User: The target is the C-terminal domain-containing protein of the DnaA chromosomal replication initiator type, from Caudoviricetes. Its largely helical site mixes greasy side chains with charged ones. How can a nanobody cover the first kind without burying the second unpartnered?

Target sequence: MNCQKLKNDFINMKDKTLKEVCDILRKYDMNWEISLSYFVAGLFGVDRADMLSKDRSKDIVYARWFYWYVLREVCKKDYETIAQEVSIDDAIFVTSSIYQGISNMQELISSNSFYRDKWMIVKSMVSLKKPA

Starting nanobody: QVQLVESGGGLVRTGGSLRLSCAASGSTLSNYLVKWYRQAPGLQREWIATIYQFGKTEYASSVEGRFTGSRENEETVYLYLNNLEPEDTAVYYCEVIAVFGPESYWGQGTQVTVSS

Predicted starting complex, target first:
């Protein structure tokens, strides 16, 4: 599976149903982390490349923290592993930054309905990825 | 741009039923969470229901067991109001929240009046 084919399937995600997005995610199951990065960028309406960069815009930072939270809670990765995997090219994230970002997002999810709703969507998508 | 129309409000007797509708004129609702709220005169707007895409629903304790949300097609989300009481008298609003992106939209509301 090449990155351009995966990117093309996630283009205009806001024009797709959640069922169609879940079908795309099943198609790319072996690239789960990459698929999640596109899915989270779509949930927040941000550019995936910006989310994975060191961009400090508030909306981008919150989407990035949410992506790290999903890696922690859905993929069960520890903070050091997340730091290594999300540090791509010249965008380097240290373990303490991962911990702080995830902790901040956990607080937002518990106190802010926008982030709670996005998290509920992720949980429902994960449940549907494994059909009965 | 999504424009919402709530409908189905009206005057009903205690114990009666109504079906509220939330419909979009610029899009289907398949990519939206739908939340229902109500606001009685002089009170704060109260969340009452959330209808997710795959049949999952959540309700406030004040309406659980009496109100039922459903997605019967891609254009419209319904809220069935059963066993209505005078305390249910309010303007009912839907809010649609984009699954993808940060957008949300509100309808203008539909009046429900329950007479004793």
């Amino acid at each position: 599976m090449n990155c351009q084919k995966l990117k093309n399937d996630f283009i205009n995600m806001k024009d797709k149903t959640l069922k169609e997005v879940c079908d795309i995610l099943r198609k790319y199951d072996m690239n789960w982390e990459i698929s999640l990065s596109y899915f989270v960028a779509g949930l927040f309406g941000v550019d995936r490349a910006d989310m994975l960069s060191k961009d400090r815009s508030k909306d981008i930072v919150y989407a990035r923290w949410f992506y790290w939270y999903v890696l922690r809670e859905v993929c069960k990765k520890d903070y050091e592993t997340i730091a290594q995997e999300v540090s791509i090219d010249d965008a380097i994230f240290v373990t303490s930054s991962i911990y702080q970002g995830i902790s901040n997002m956990q607080e937002l999810i518990s106190s802010n309905s926008f982030y709670r709703d996005k998290w509920m969507i992720v949980k429902s998508m994960v449940s549907l990825k494994k059909p009965a | 741009q999504v424009q919402l129309v709530e409908s189905g409000g009206g005057l009903v007797r205690t114990g009666g039923s109504l079906r509220l509708s939330c419909a979009a004129s610029g899009s289907t609702l398949s990519n939206y969470l739908v939340k229902w709220y109500r606001q009685a005169p002089g009170l704060q707007r109260e969340w009452i229901a959330t209808i997710y895409q795959f049949g999952k629903t959540e309700y406030a304790s004040s309406v659980e067991g009496r109100f039922t949300g459903s997605r019967e097609n891609e254009e419209t989300v319904y809220l069935y109001l059963n066993n209505l009481e005078p305390e249910d008298t309010a303007v009912y609003y839907c809010e649609v929240i984009a699954v993808f992106g940060p957008e949300s939209y509100w309808g203008q509301g539909t009046q429900v009046t329950v007479s004793s």

Advisor: It has to match both shape and charge, so each change is judged against the current lead, initially the starting nanobody. Every gain, loss or neutral effect here is a computational estimate, as are the structures. Numbering runs sequentially along each chain, without an antibody scheme.

User: What does F54L do in the binder's CDR2?

Advisor: F54L is predicted to be tolerated, with little difference, and is not adopted. Leucine rests against the target's L18 and L128 just as phenylalanine does, so the aromatic ring appears dispensable.

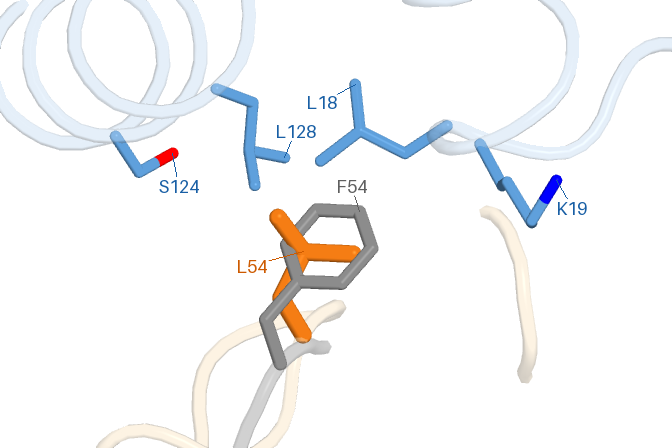
F54L near target L18 and L128, with the old side chain gray, the new one orange and target residues blue. Throughout, dashed lines are the polar contacts of just the one model drawn; a bond that most other predictions lack is treated as absent in the text.

User: And L33W, in CDR1?

Advisor: L33W is predicted to be very damaging. The binder's leucine sits against target D117 and I121, whereas the tryptophan variant has no reliable docking arrangement. The indole is probably too bulky for that space.

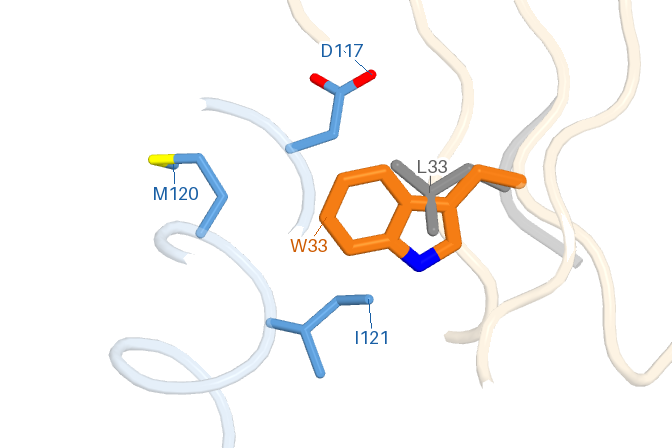
L33W with target D117, M120 and I121.

User: What about tryptophan elsewhere in CDR1, with S30W?

Advisor: S30W is predicted to leave binding about level, so the current lead stays. Serine only grazes target T17, while tryptophan lies against K16, T17, L18 and V21 and hydrogen-bonds to the K16 backbone. However, the binder's N31 loses its own bond to that backbone, and its F100 loses touch with V21. The gains and losses may cancel.

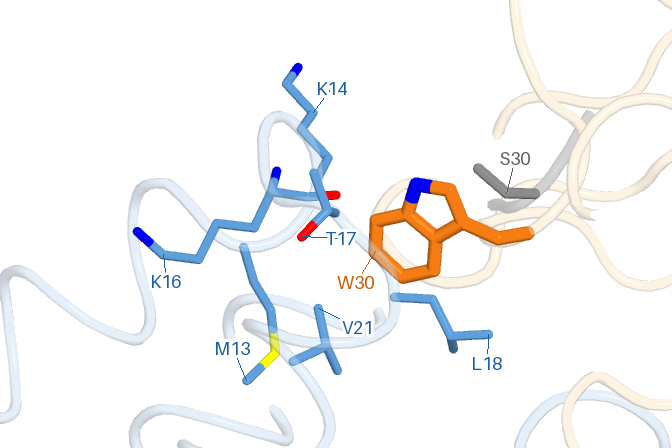
S30W with target K16, T17, L18 and V21.

User: How does E58S in CDR2 fare?

Advisor: It is predicted to diminish binding sharply. The glutamate forms a salt bridge with target R116, and with serine the complex cannot be modelled confidently. Short and uncharged, serine presumably cannot replace that pairing.

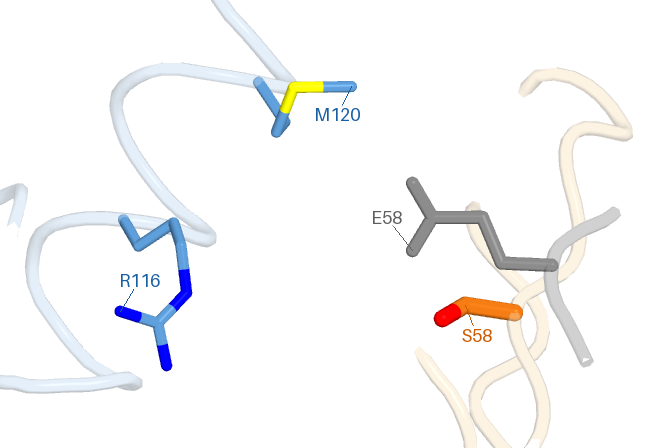
E58S with target R116 and M120.

User: What happens in CDR3 with F100A?

Advisor: F100A is predicted to be severely damaging. The ring nestles among target M13, K14, V21, F39, G42 and L43, a mostly hydrophobic pocket. Alanine gives no dependable placement, and its methyl group would likely leave that pocket empty.

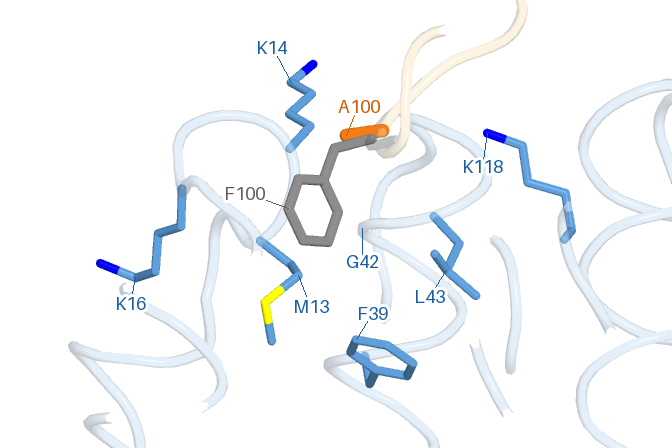
F100A with target M13, F39, G42 and L43.

User: And Y52E/V99M, spanning CDR2 and CDR3?

Advisor: The pair is predicted to diminish binding. In the current lead, Y52 leans on target M120, while V99 touches I121 and hydrogen-bonds through its backbone to K118. The variant's position on the target is uncertain. A charge beside M120 or a longer chain beside I121 could be responsible, but the two are not separated here.

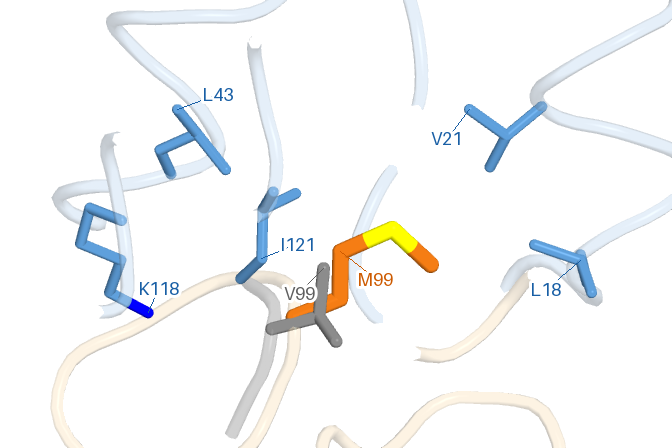
V99M with target L43, K118 and I121.

User: What about L33K/F100M?

Advisor: Together they are predicted to be highly damaging. The binder's L33 normally meets target D117 and I121, and its F100 fills the pocket, but this variant has no trustworthy fit. Lysine brings charge next to a greasy residue and methionine lacks a flat ring, so either may contribute.

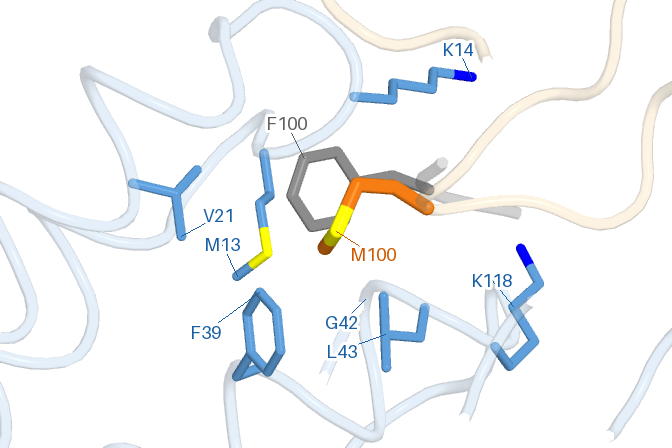
F100M overlaid on the earlier design's pose, with target M13, V21, F39 and L43.

User: How does F100L compare with the current lead?

Advisor: A steep drop in binding is predicted. Leucine is hydrophobic, yet no convincing complex emerges when it replaces the ring beside target F39 and L43. The pocket seems to need phenylalanine's size and shape as well as its greasiness.

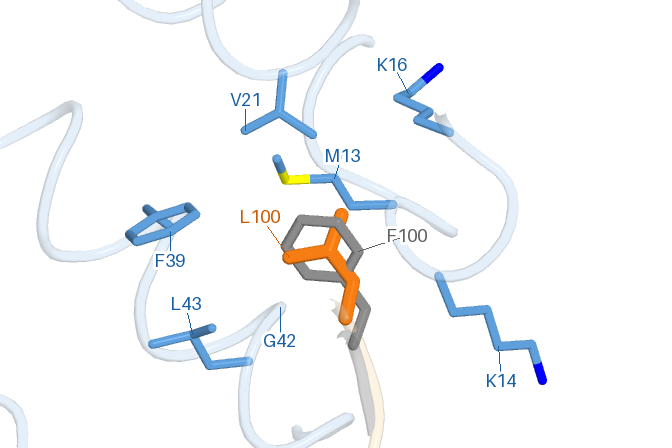
F100L with target M13, V21, F39 and L43.

User: And G101S/P102A, further along CDR3?

Advisor: This variant is predicted to diminish binding greatly. The binder's G101 makes backbone hydrogen bonds with the backbones of target G42 and L43 and with K118, while P102 rests on F114. With both replaced, the docking is unresolved. Glycine's freedom and proline's rigidity may shape this turn, though their shares are unknown.

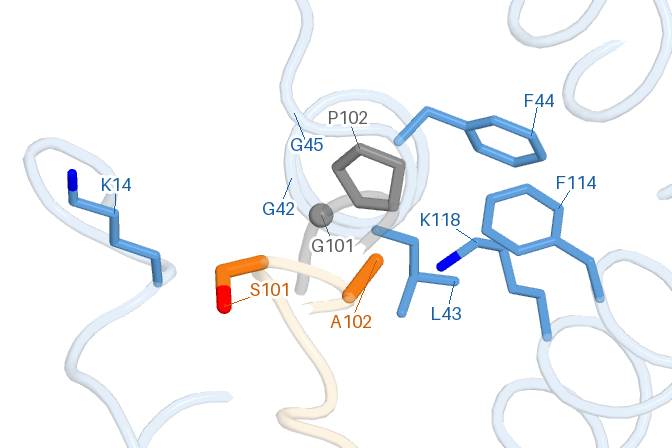
G101S/P102A with target G42, L43, F114 and K118.

User: What does F54G/F100S do?

Advisor: It is predicted to be very damaging. The binder gives up both the ring against target L18 and L128 and the ring in the pocket, and has no reliable placement. Given F100A and F100L, the serine could suffice to explain this, so little can be said about F54G.

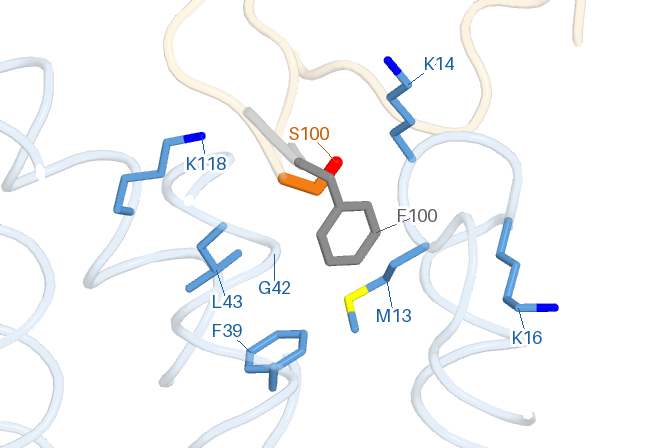
F100S overlaid on the earlier design's pose, with target M13, F39, G42 and L43.

User: And G101F on its own?

Advisor: G101F is predicted to diminish binding drastically. Glycine lets the loop approach target G42, L43 and K118 closely enough for backbone hydrogen bonds, while phenylalanine yields no credible arrangement. A large side chain probably crowds that approach or distorts the turn.

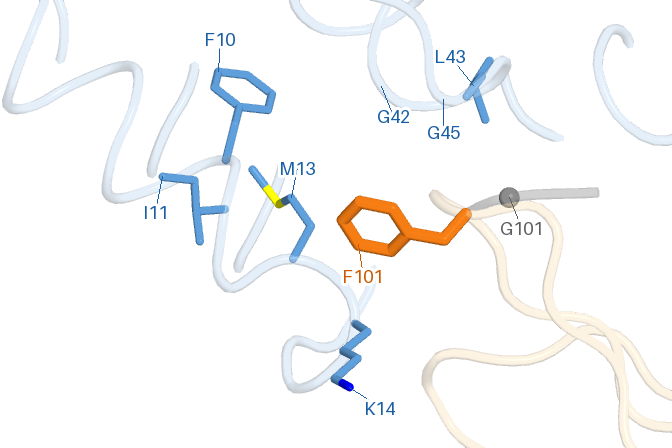
G101F with target K14, G42, L43 and G45.

User: What about V99G?

Advisor: V99G is predicted to be strongly damaging, with the binding geometry left in doubt. Glycine could in principle keep the backbone bond to target K118, but has no side chain to lay against I121. It may also loosen the loop that presents the binder's F100.

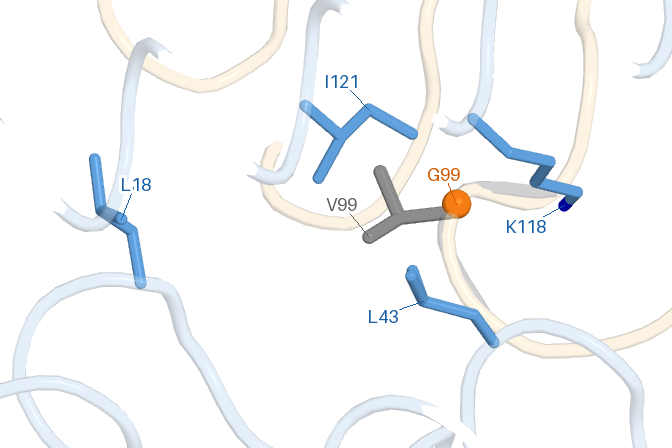
V99G with target K118 and I121.

User: How does K35P, at the end of CDR1, turn out?

Advisor: The prediction is that it diminishes binding heavily. Lysine forms a salt bridge with target D117, and the proline variant cannot be placed with confidence. Proline removes the charge and may also disrupt the binder's strand, so the cause is ambiguous.

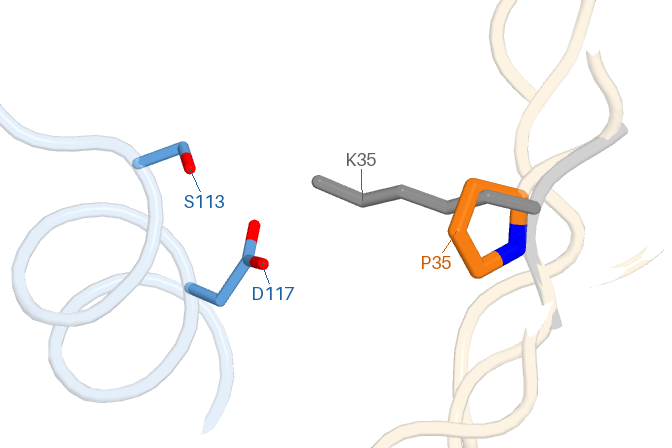
K35P overlaid on the earlier design's pose, with target S113 and D117.

User: What does F54Q do in CDR2?

Advisor: F54Q is predicted to boost binding greatly, and this variant becomes the current lead. Phenylalanine touches target L18 and L128, while glutamine touches only L128. Those contacts do not explain the gain. Since leucine makes little difference here, perhaps this spot suits a polar group that can stay in water.

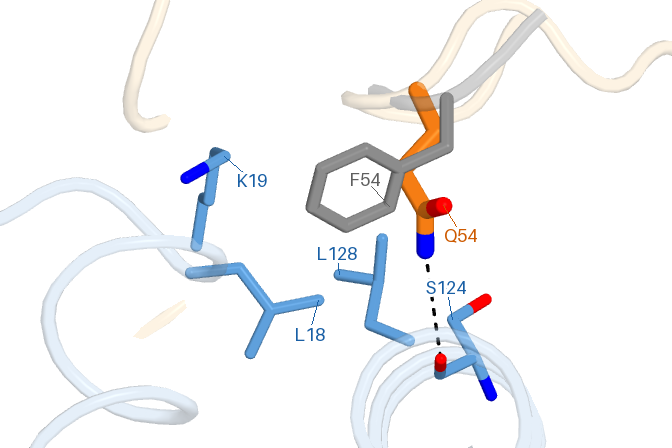
F54Q with target L18, K19, S124 and L128.

User: With that carried forward, what about L33N?

Advisor: L33N is predicted to be severely damaging. Asparagine only brushes target D117 and I121, where leucine sits snugly. The binder's Y52, Q53 and Q54 also lose contact with M120, L18 and L128 respectively, although its I97 now reaches F114. Alongside L33W, this suggests that a medium-sized hydrophobic residue here helps seat CDR2.

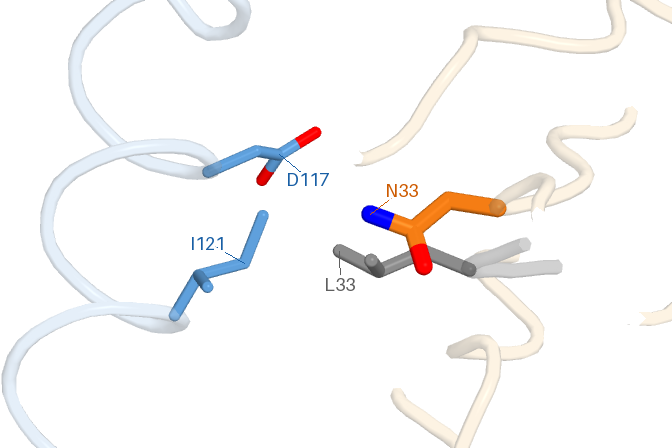
L33N with target D117 and I121.

User: And Y52W?

Advisor: Y52W is predicted to be advantageous and joins F54Q in the current lead. Tryptophan keeps tyrosine's contact with target M120 and extends to D117. The binder's Q53 gains contact with T17 and a hydrogen bond to the L18 backbone, while its L33 parts from D117 and Q54 from L128. The broader ring plausibly covers this helix better.

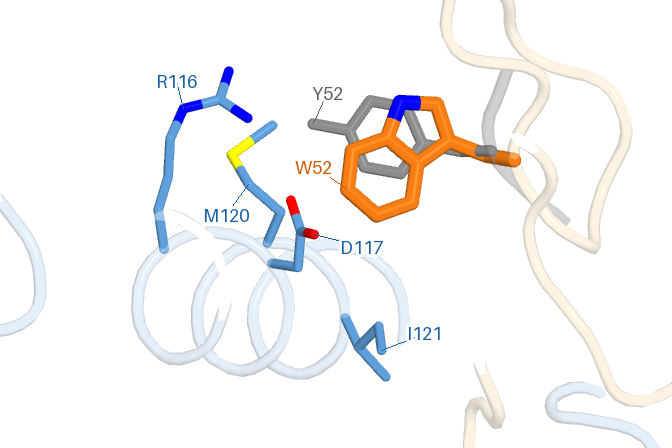
Y52W with target D117, M120 and I121.

User: What about N31K/Q53P, across CDR1 and CDR2?

Advisor: The pair is predicted to boost binding, and both changes enter the current lead. N31 in the preceding lead touches target K16 and hydrogen-bonds to the backbone at K14, D15 and T17. Lysine instead lies along D15 and T17 and forms a salt bridge with D15. Proline trades Q53's contacts with T17 and L18, including the hydrogen bond, for packing against I121, and the binder's Q54 regains L128. The new charge pair or a stiffer CDR2 may help, but neither change can be credited alone.

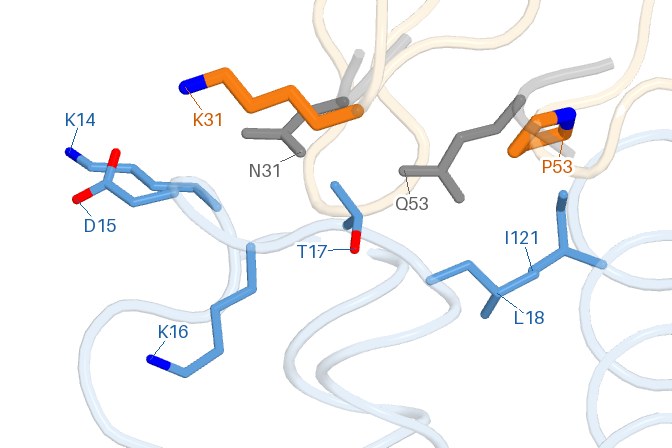
N31K/Q53P with target D15, T17, L18 and I121.

User: How does F100L fare in this background?

Advisor: F100L is again predicted to be very damaging and is not kept. The ring now sits among target M13, L18, V21, F39, G42 and L43, and leucine once more gives no dependable complex. The changes elsewhere apparently do not compensate for a poorer fit in this pocket.

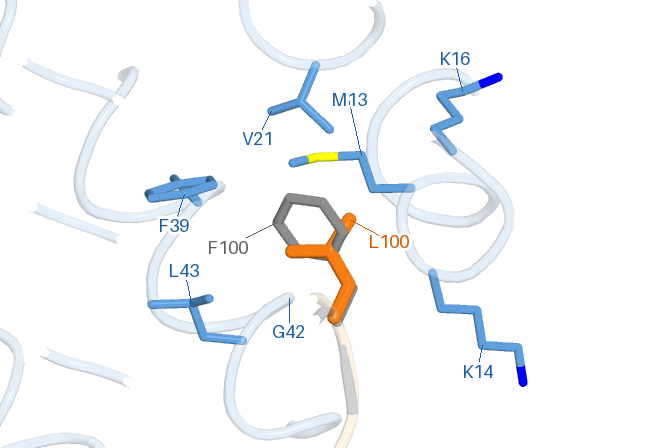
F100L with target M13, V21, F39 and L43.

User: Which design is best overall?

Advisor: The one carrying N31K/Y52W/Q53P/F54Q, which is predicted to bind far better than the start and has a confidently modelled interface.

Final nanobody: QVQLVESGGGLVRTGGSLRLSCAASGSTLSKYLVKWYRQAPGLQREWIATIWPQGKTEYASSVEGRFTGSRENEETVYLYLNNLEPEDTAVYYCEVIAVFGPESYWGQGTQVTVSS

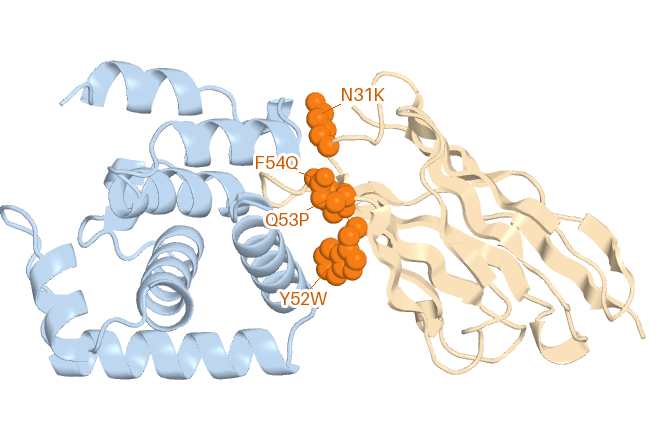
The whole final complex, with the target pale blue, the binder pale orange and side chains differing from the start as orange spheres.

User: What does this target want from a binder?

Advisor: The predictions favor a CDR3 that sets F100 into the pocket around target M13, V21, F39 and L43. Beside it, the binder's V99 and P102 cover I121 and F114, and the backbones of A98, V99 and G101 bond to K118. Smaller residues at 100, bulk at 101 and glycine at 99 are best avoided.

Along the target helix bearing M120 and I121, they favor leucine at binder position 33, over a bulky or small polar residue, and tryptophan at 52. Glutamine is preferred to phenylalanine or leucine at 54, and K31 and P53 are supported as a pair. The binder's K35 and E58 are worth keeping opposite target D117 and R116. Extra surface alone, as with W30, brings no predicted gain: the preference is for closely fitted hydrophobic side chains flanked by matched charges.